Client: The target is the DUF7716 domain-containing protein from Burkholderiales, and the binder is a nanobody; each chain is numbered sequentially from its first residue.

Target sequence: MKTYRSVQDLLDELDSLDWDSALFVDHRAWMADPWHAEILLLEGDDELEDVAPGTHLPKIAKSRNMRQLFDMQTFRGIVEFERRRNSTASLADIVFAVNYYREMDDFYDPQD

Starting nanobody sequence: QVQLVQSGGGLVQAGGSLRLSCAASVRISLLRMMGWYRQAPGKQRELVADIINGRDLFYADSGKGRFTISRDNAKNTVYLQMNRLKPEDTAVYYCHAYGPRSVGAAAWGQGTQVTVSS

Predicted complex (target, then binder):
């Protein structure tokens, strides 16, 4: 289990993170200020499969009032796609692309 | 959920060639990215090459000039042609795809071993 105090801190470690991990946030905190919302990273079966009864939500995320933002594979895909289409992508561009996928269920591409 | 089925791979001597194949269960034009990662023992999974929006080709530096990614839309298949193989190319190669949530967001093939002997 790891905790990030900002999305920038998460992105700085992204390439070293477990592909089979998942990211969790307090939904209200993320919508209010995604740059500074706490991000919980859960790794491995012990953390991810220890779910609250009748749900698929890990107990540790539920106790923190958190919901899954993305699994790591999807999150890395969003970041990678944005960086390839925009070689100078800022932190704000990455956050926009993440939220776009959250809302639209597809990758952000202005050429669509 | 998109399914990716890999074939190809195996043992080859340095300087040799291999072609990897990855067949998708949906039309590959529906996928935003499709291609190949690899993972050597004790290392992180790294991008090798992919096709973006079904047409734009990308190559990581490790295989640039030696590897060619291509597609056959009629067979829903993407290929990685690997030439002038080096022992450093030894890894498990994973086909991957990213797309809309309606097709599963992210998908991975089962992996295939590529071993390059000197």
């Amino acid at each position: 289990m790891k905790t990030y105090r900002s999305v920038q801190d998460l992105l700085d470690e992204l390439d070293s993170l477990d592909w089979d991990s998942a990211l969790f946030v307090d939904h209200r905190a993320w919508m209010a200020d995604p740059w500074h919302a706490e991000i919980l990273l859960l790794e491995g079966d012990d953390e991810l499969e220890d779910v609250a009864p009748g749900t698929h939500l890990p107990k540790i995320a539920k106790s923190r009032n958190m919901r899954q933002l993305f699994d790591m594979q999807t999150f890395r895909g969003i970041v990678e796609f944005e960086r390839r289409r925009n070689s100078t992508a800022s932190l704000a561009d990455i956050v926009f692309a993440v939220n776009y996928y959250r809302e639209m269920d597809d990758f952000y591409d202005p050429q669509d | 959920q998109v399914q990716l089925v890999q074939s190809g791979g195996g043992l080859v001597q340095a300087g040799g060639s291999l072609r990897l194949s990855c067949a998708a269960s949906v039309r590959i034009s529906l996928l935003r990215m499709m291609g190949w990662y690899r993972q050597a023992p004790g290392k992180q999974r790294e991008l090798v090459a992919d096709i973006i929006n079904g047409r734009d080709l990308f190559y990581a530096d490790s295989g640039k000039g030696r590897f060619t990614i291509s597609r056959d839309n009629a067979k829903n298949t993407v290929y990685l042609q690997m030439n002038r193989l080096k022992p450093e190319d030894t890894a498990v190669y994973y086909c991957h795809a990213y797309g809309p949530r309606s097709v599963g967001a992210a998908a991975w093939g089962q992996g295939t071993q590529v071993t390059v002997s000197s």

Every structure and binding outcome discussed here is computed by a model, and none of it is an experimental result.

The first mutant combines L57P in CDR2 with R101->K and A106->V in CDR3. How does it compare with the start?

Consultant: Predicted binding is stronger, so all three mutations carry forward. R101 makes a salt bridge with target D105 and packs on target Y101 and D105. K101 still packs on D105, and the backbone hydrogen bonds to both residues remain, though the salt bridge is no longer listed. A106 touches target Q73; V106 reaches T74 as well, probably because valine is larger. Residue 57 has no steady contact before or after. The gain belongs to the set, not to any one mutation.

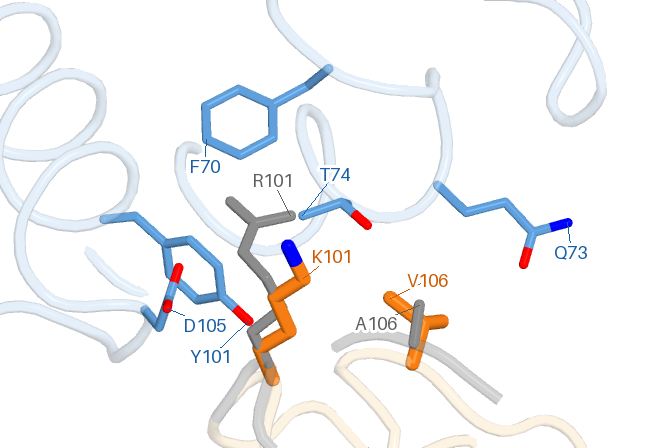
R101->K and A106->V near target Q73, T74, Y101 and D105, with old side chains in gray, new ones in orange and the target in blue. The close-ups each come from a single predicted structure, whose polar contacts are dashed; the text goes by what most predictions agree on, which may be fewer bonds.

Client: Next, I52->N and R55->T in CDR2 are joined by Y98->R in CDR3. What happens?

Consultant: Predicted binding is far weaker, and the running best stays. Before the change, I52 packs on target F81, R84 and R85, R55 forms a salt bridge with D109, and Y98 lies against G77 and F107. The model finds no reliable placement for the mutant, so its new contacts can't be read. A likely factor is polarity: asparagine and arginine replace two side chains that offered hydrophobic or aromatic surface.

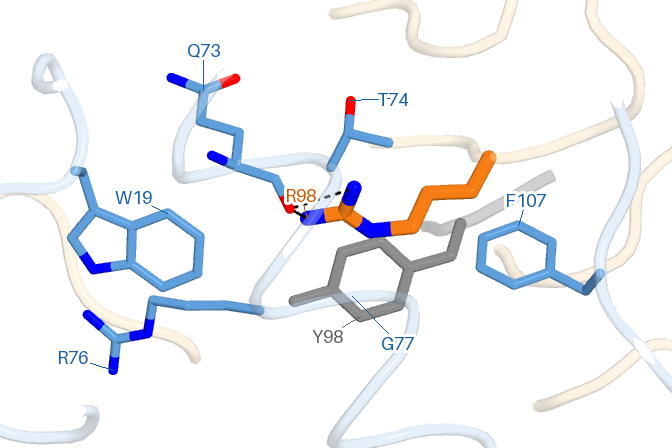
Y98->R near target W19, Q73, T74, R76, G77 and F107.

Client: What about three CDR2 mutations on the running best: I52->V, R55->G and F58->H?

Consultant: The modelled interface is essentially unchanged, and the mutations are not kept. V52 still packs on target F81 and R84 but loses R85. G55 gives up the salt bridge with D109 and the packing on R85 and Q111, though R55 also sat close to the like charge of R85. H58 stays against R84 and adds a hydrogen bond to it. These losses and gains may roughly cancel.

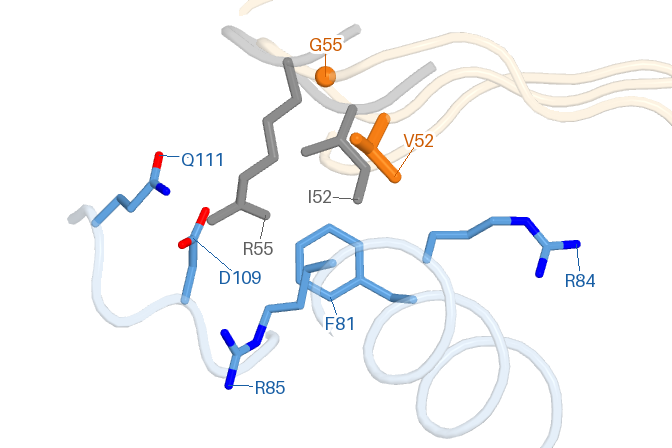
I52->V and R55->G near target F81, R84, R85, D109 and Q111.

Client: Now I52->F in CDR2 is paired with Y98->H in CDR3. Does that pair help?

Consultant: It is predicted to strengthen binding, and both mutations carry forward. F52 covers the same target residues as I52 did: F81, R84 and R85. H98 holds on to G77 and F107, adds packing on T74 and gains a hydrogen bond to target Y101. Histidine plausibly suits this spot by being both aromatic and polar, but the two mutations arrive together and share the credit.

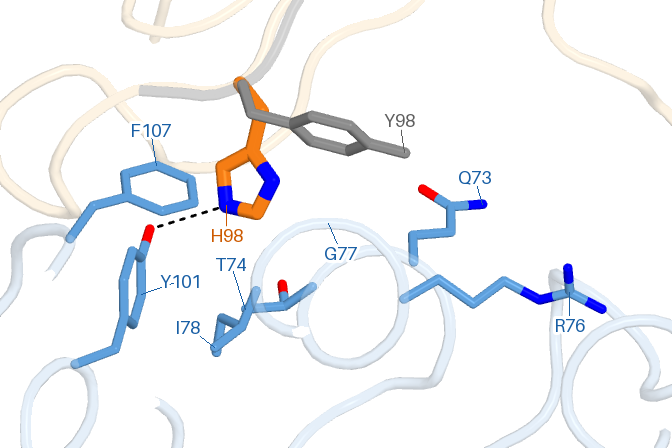
Y98->H near target Q73, T74, R76, G77, I78, Y101 and F107.

Client: The next mutant has R32->I in CDR1, with D50->S and F52->W in CDR2. How does it fare?

Consultant: The modelled interface deteriorates severely, so the running best stands. R32 packs on target F81 and F107 and makes salt bridges with D106, D109 and D112, while D50 pairs with R84. The mutant has no dependable modelled placement. Isoleucine and serine cannot replace those charges, which may be the main problem; the effect of W52 can't be separated.

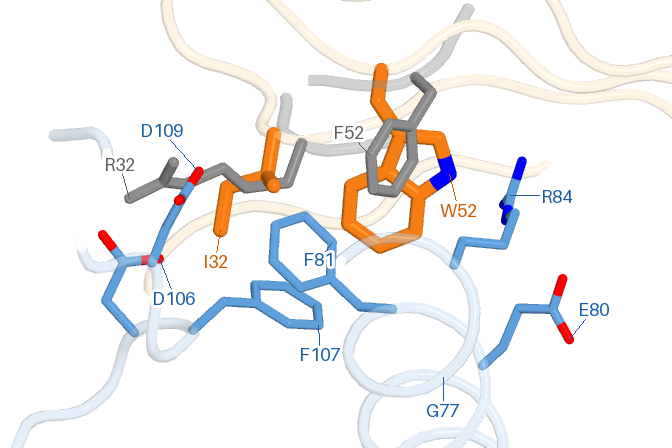
R32->I and F52->W, laid onto the earlier design's pose, near target G77, E80, F81, R84, D106, F107 and D109.

Client: Two neighbors in CDR3 change next: P100->F and K101->V. What is the outcome?

Consultant: Predicted binding is far weaker, and neither mutation is kept. In the running best, P100 packs on target D106, while K101 packs on Y101 and D105 and forms a salt bridge with D105. Again the model gives no trustworthy mutant contacts. Both replacements are hydrophobic beside acidic residues, and valine loses lysine's positive charge, so a polarity mismatch is a reasonable inference.

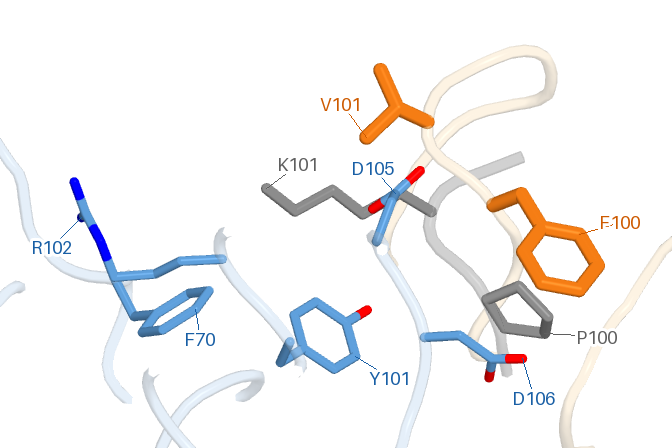
P100->F and K101->V near target F70, Y101, R102, D105 and D106.

Client: How about D50->N in CDR2 together with H98->Y in CDR3?

Consultant: That mutant is predicted to weaken binding greatly, and it is set aside. N50 exchanges the salt bridge with target R84 for hydrogen bonds to E80 and R84. Y98 still packs on G77 and F107 but loses T74 and the hydrogen bond to Y101. Losing the charge pair at position 50 may matter, yet several contacts also appear elsewhere, so the contacts don't fully explain so large a drop.

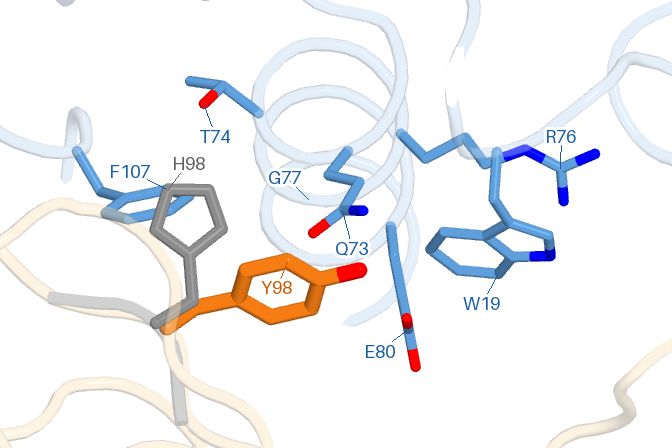
H98->Y near target W19, Q73, T74, R76, G77, E80 and F107.

Client: R32->Q in CDR1 comes next, alongside K101->D and V106->T in CDR3. Where does that land?

Consultant: Far below the running best in predicted binding, so nothing carries over. The contacts at stake are R32's salt bridges with target D106, D109 and D112, K101's with D105, and V106's packing on Q73. No confident arrangement replaces them. The mutant removes two positive charges facing acidic residues and adds a negative one, so lost attraction and new repulsion are likely contributors.

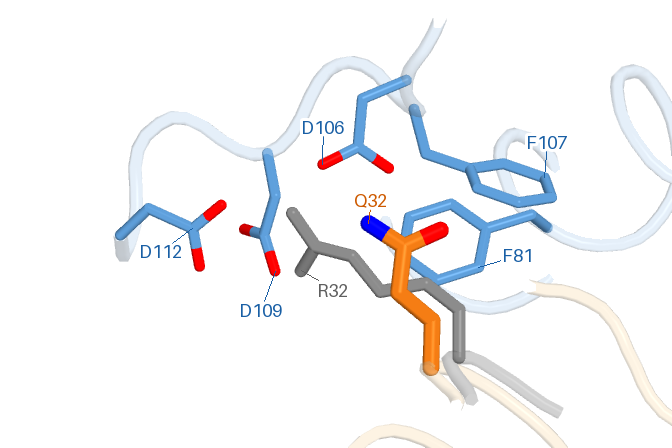
R32->Q, laid onto the earlier design's pose, near target F81, D106, F107, D109 and D112.

Client: Consider L31->F and M33->F in CDR1 with P100->S in CDR3. Better or worse?

Consultant: The modelled interface improves, and all three mutations join the running best. M33 packs on target G77, F81 and F107; F33 packs on E80, F81, R84 and F107. S100 stays against D106, as P100 did, and residue 31 has no steady contact either way. The clearest contact change is at 33, where an aromatic ring may fit well beside F81 and F107, but the mutant doesn't isolate it.

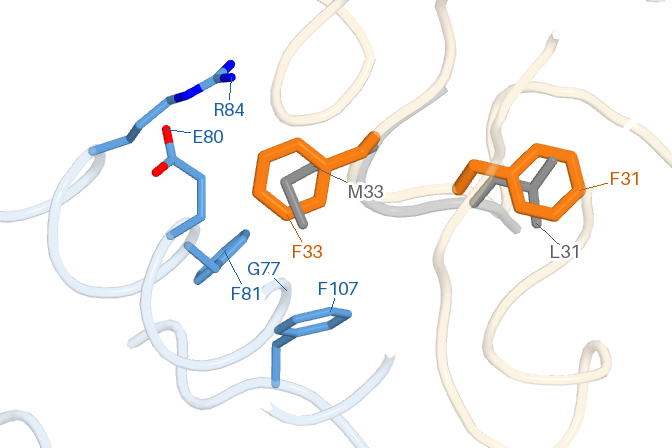
L31->F and M33->F near target G77, E80, F81, R84 and F107.

Client: Suppose F33->M, F52->I and H98->F are made together, in CDR1, CDR2 and CDR3 respectively?

Consultant: Predicted binding drops sharply, and the running best remains. M33 loses target R84, and I52 loses R85. F98 still packs on T74, G77 and F107 and now on Y101, but it has no hydrogen bond to Y101. D50 also ends up near the like charge of E80. Smaller side chains at 33 and 52 and a nonpolar one at 98 plausibly add up, though their shares are unknown.

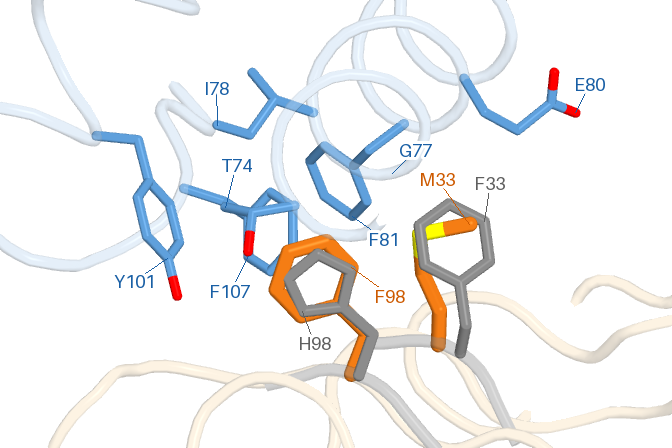
F33->M and H98->F near target T74, G77, I78, E80, F81, Y101 and F107.

Client: What do G99->W, S100->R and V106->H do, all in CDR3?

Consultant: They are predicted to weaken binding drastically, and none is kept. G99 offers a backbone hydrogen bond to target Y101, S100 packs on D106, and V106 packs on Q73. The mutant's position on the target is too uncertain to read. Tryptophan's bulk in place of glycine is a plausible cause, while R100, whose charge could suit D106, does not rescue the set.

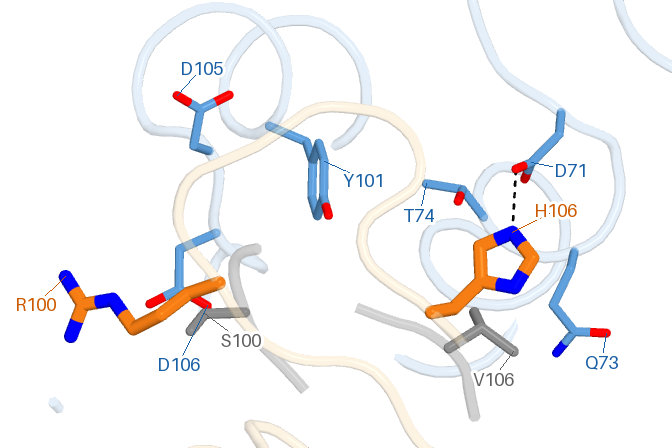
S100->R and V106->H near target D71, Q73, T74, Y101, D105 and D106.

Client: Two adjacent CDR1 mutations follow: R32->F and F33->I. What is the prediction?

Consultant: Much weaker binding, so both are dropped. R32 combines packing on target F81 and F107 with salt bridges to D106, D109 and D112; F33 packs on E80, F81, R84 and F107. No mutant pose is reliable enough to show what replaces them. F32 could still offer hydrophobic surface but has no charge for the three aspartates, which is the likeliest weakness.

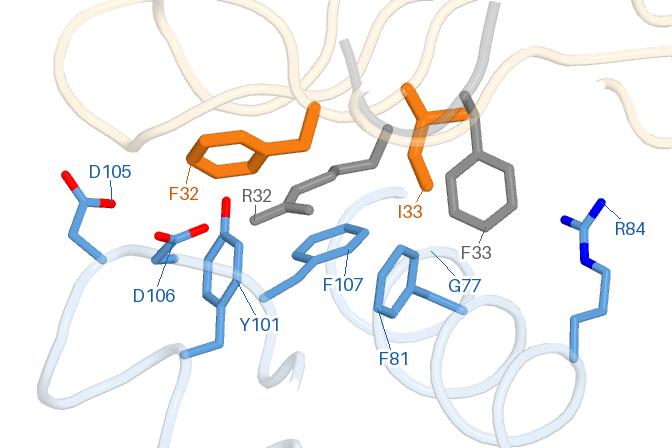
R32->F and F33->I near target G77, F81, R84, Y101, D105, D106 and F107.

Client: R32->Q appears again, this time with only K101->R in CDR3. Does the milder partner change the picture?

Consultant: No, predicted binding is still far weaker, and the running best holds. Here the contacts are readable. Q32 goes on packing against target F81 and F107 but loses all three salt bridges. R101 retains the backbone hydrogen bonding and packing at D105 and adds a salt bridge there. That points to the missing charge at 32 as the likely cause, though the pair is not separated.

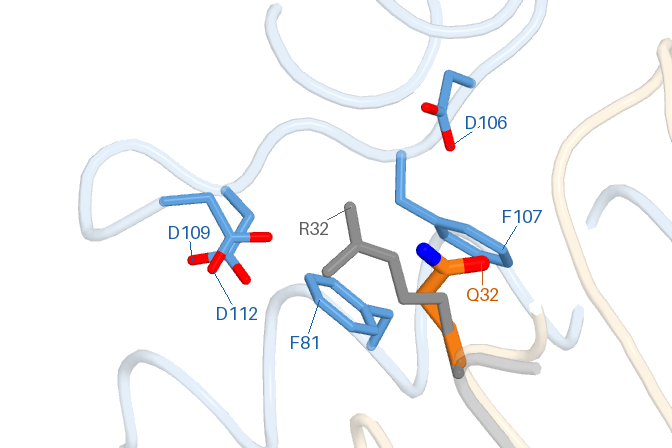
R32->Q near target F81, D106, F107, D109 and D112.

Client: Next come F33->M in CDR1, F58->Y in CDR2 and H98->Y in CDR3. How do they do?

Consultant: The modelled interface is much worse, and the mutant is rejected. M33 packs only on target E80 and F81, losing R84 and F107. Y58 stays on R84, as F58 did. Y98 loses T74 and the hydrogen bond to Y101, and nearby N53 loses its contacts with F81 and D109. Less aromatic surface at 33 and the lost polar contact at 98 are plausible joint causes.

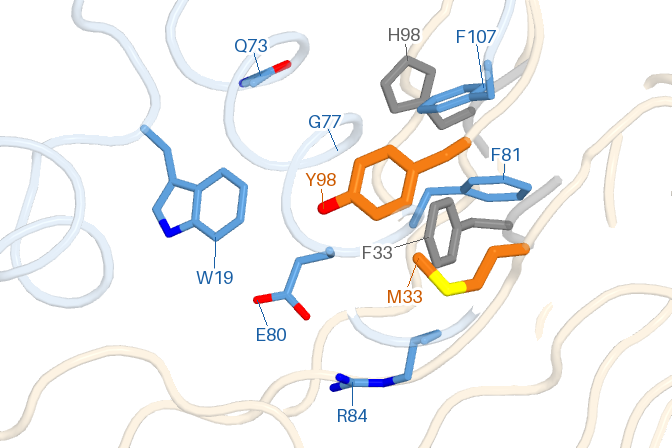
F33->M and H98->Y near target W19, Q73, G77, E80, F81, R84 and F107.

Client: Then CDR2 alone: D50->N, F52->L and F58->L. Is that tolerated?

Consultant: Not in the model: predicted binding is far weaker, and the running best is unchanged. N50 hydrogen-bonds to target E80 and R84 but has no salt bridge. L52 loses R85 while still packing on F81 and R84, and L58 remains on R84. F33 also shifts, losing E80 and R84 and gaining G77. The loss of charge and of two aromatic rings may combine here.

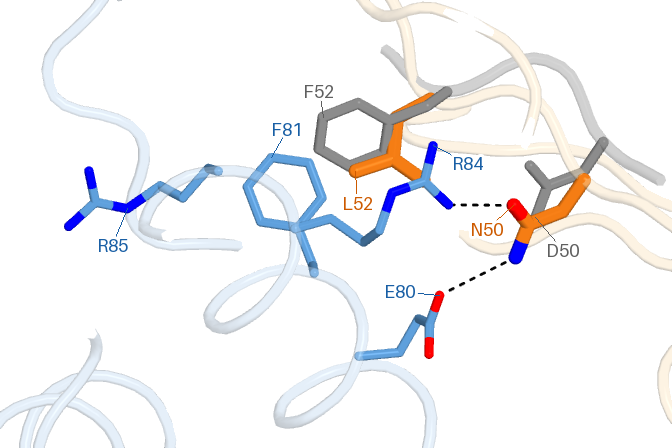
D50->N and F52->L near target E80, F81, R84 and R85.

Client: And R32->F in CDR1 with G99->N and K101->G in CDR3?

Consultant: Predicted binding falls a long way, and no mutation is retained. The running best has R32 bridging to three target aspartates, G99 giving a backbone hydrogen bond to Y101, and K101 packing on D105 as well as pairing with its backbone. The mutant's contacts can't be trusted. Removing two positive charges from an acidic area is the simplest inferred reason.

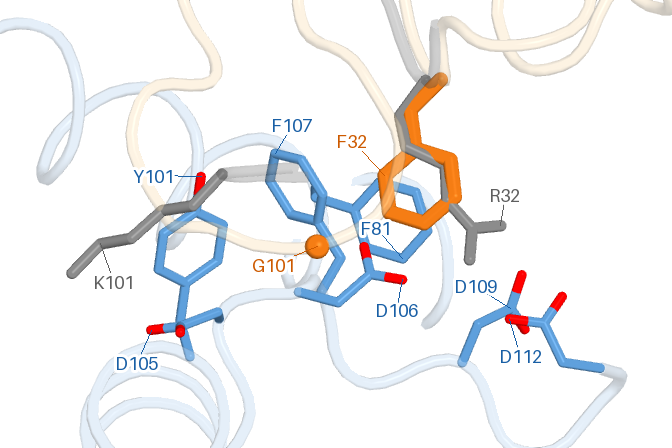
R32->F and K101->G, laid onto the earlier design's pose, near target F81, Y101, D105, D106, F107, D109 and D112.

Client: Now H98->Y and V106->A, both in CDR3. These restore the starting residues at those positions. What follows?

Consultant: Predicted binding is far weaker, so H98 and V106 stay. Y98 packs on target W19 and G77, losing T74, F107 and the hydrogen bond to Y101. A106 still touches Q73. Around them, F33 loses F107, G99 loses its backbone hydrogen bond to Y101, and S100 loses D106, while H96 gains contacts with W19 and Q73. Losing histidine's polar contact may contribute, but the pair can't be split.

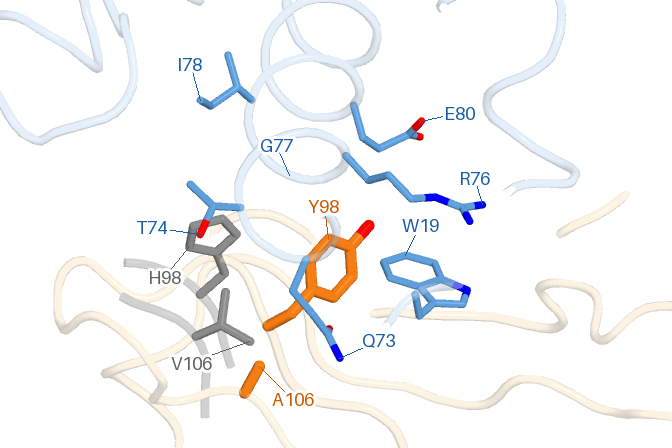
H98->Y and V106->A near target W19, Q73, T74, R76, G77, I78 and E80.

Client: Which design is best overall?

Consultant: It is the mutant that added F31, F33 and S100 to P57, F52, H98, K101 and V106. Its predicted binding is far stronger than the start's.

Best design sequence: QVQLVQSGGGLVQAGGSLRLSCAASVRISLFRFMGWYRQAPGKQRELVADIFNGRDPFYADSGKGRFTISRDNAKNTVYLQMNRLKPEDTAVYYCHAHGSKSVGAVAWGQGTQVTVSS

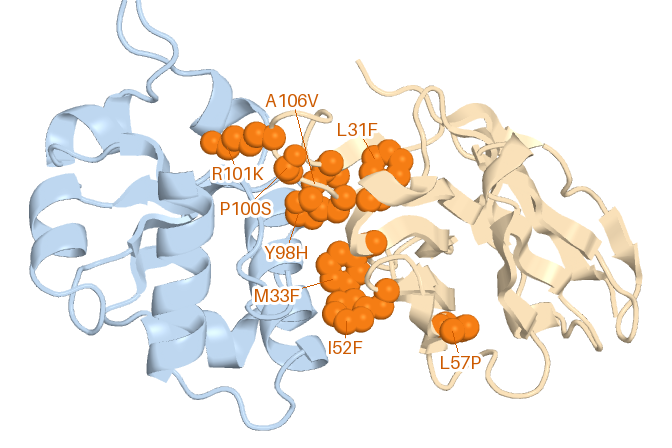
The whole final complex, with the target in pale blue, the binder in pale orange and the side chains that differ from the start as orange spheres.

Client: What does this target want from a binder?

Consultant: The predictions favor matching its charges and covering its aromatic patch. At 32, arginine faces target D106, D109 and D112; every mutant with I, Q or F there is far weaker. At 50, aspartate pairs with R84, and mutants with N or S fail. At 33 and 52, phenylalanine covers F81 and its neighbors. Smaller residues there accompany large losses once F33 and F52 are in place, although V52 was neutral in an earlier background.

At 98, histidine combines packing with a hydrogen bond to Y101; mutants with Y, F or R in its place, or R in place of the earlier tyrosine, do badly. At 101, a positive residue suits D105, whereas V, D and G appear only in failures. Glycine at 99, a small residue at 100 and valine at 106 also look favorable, but less certainly.

So avoid stripping charge from 32 or 50, placing negative charge at 101, or putting bulk at 99. Nearly all these mutations were combined, so they are predicted preferences, not isolated effects.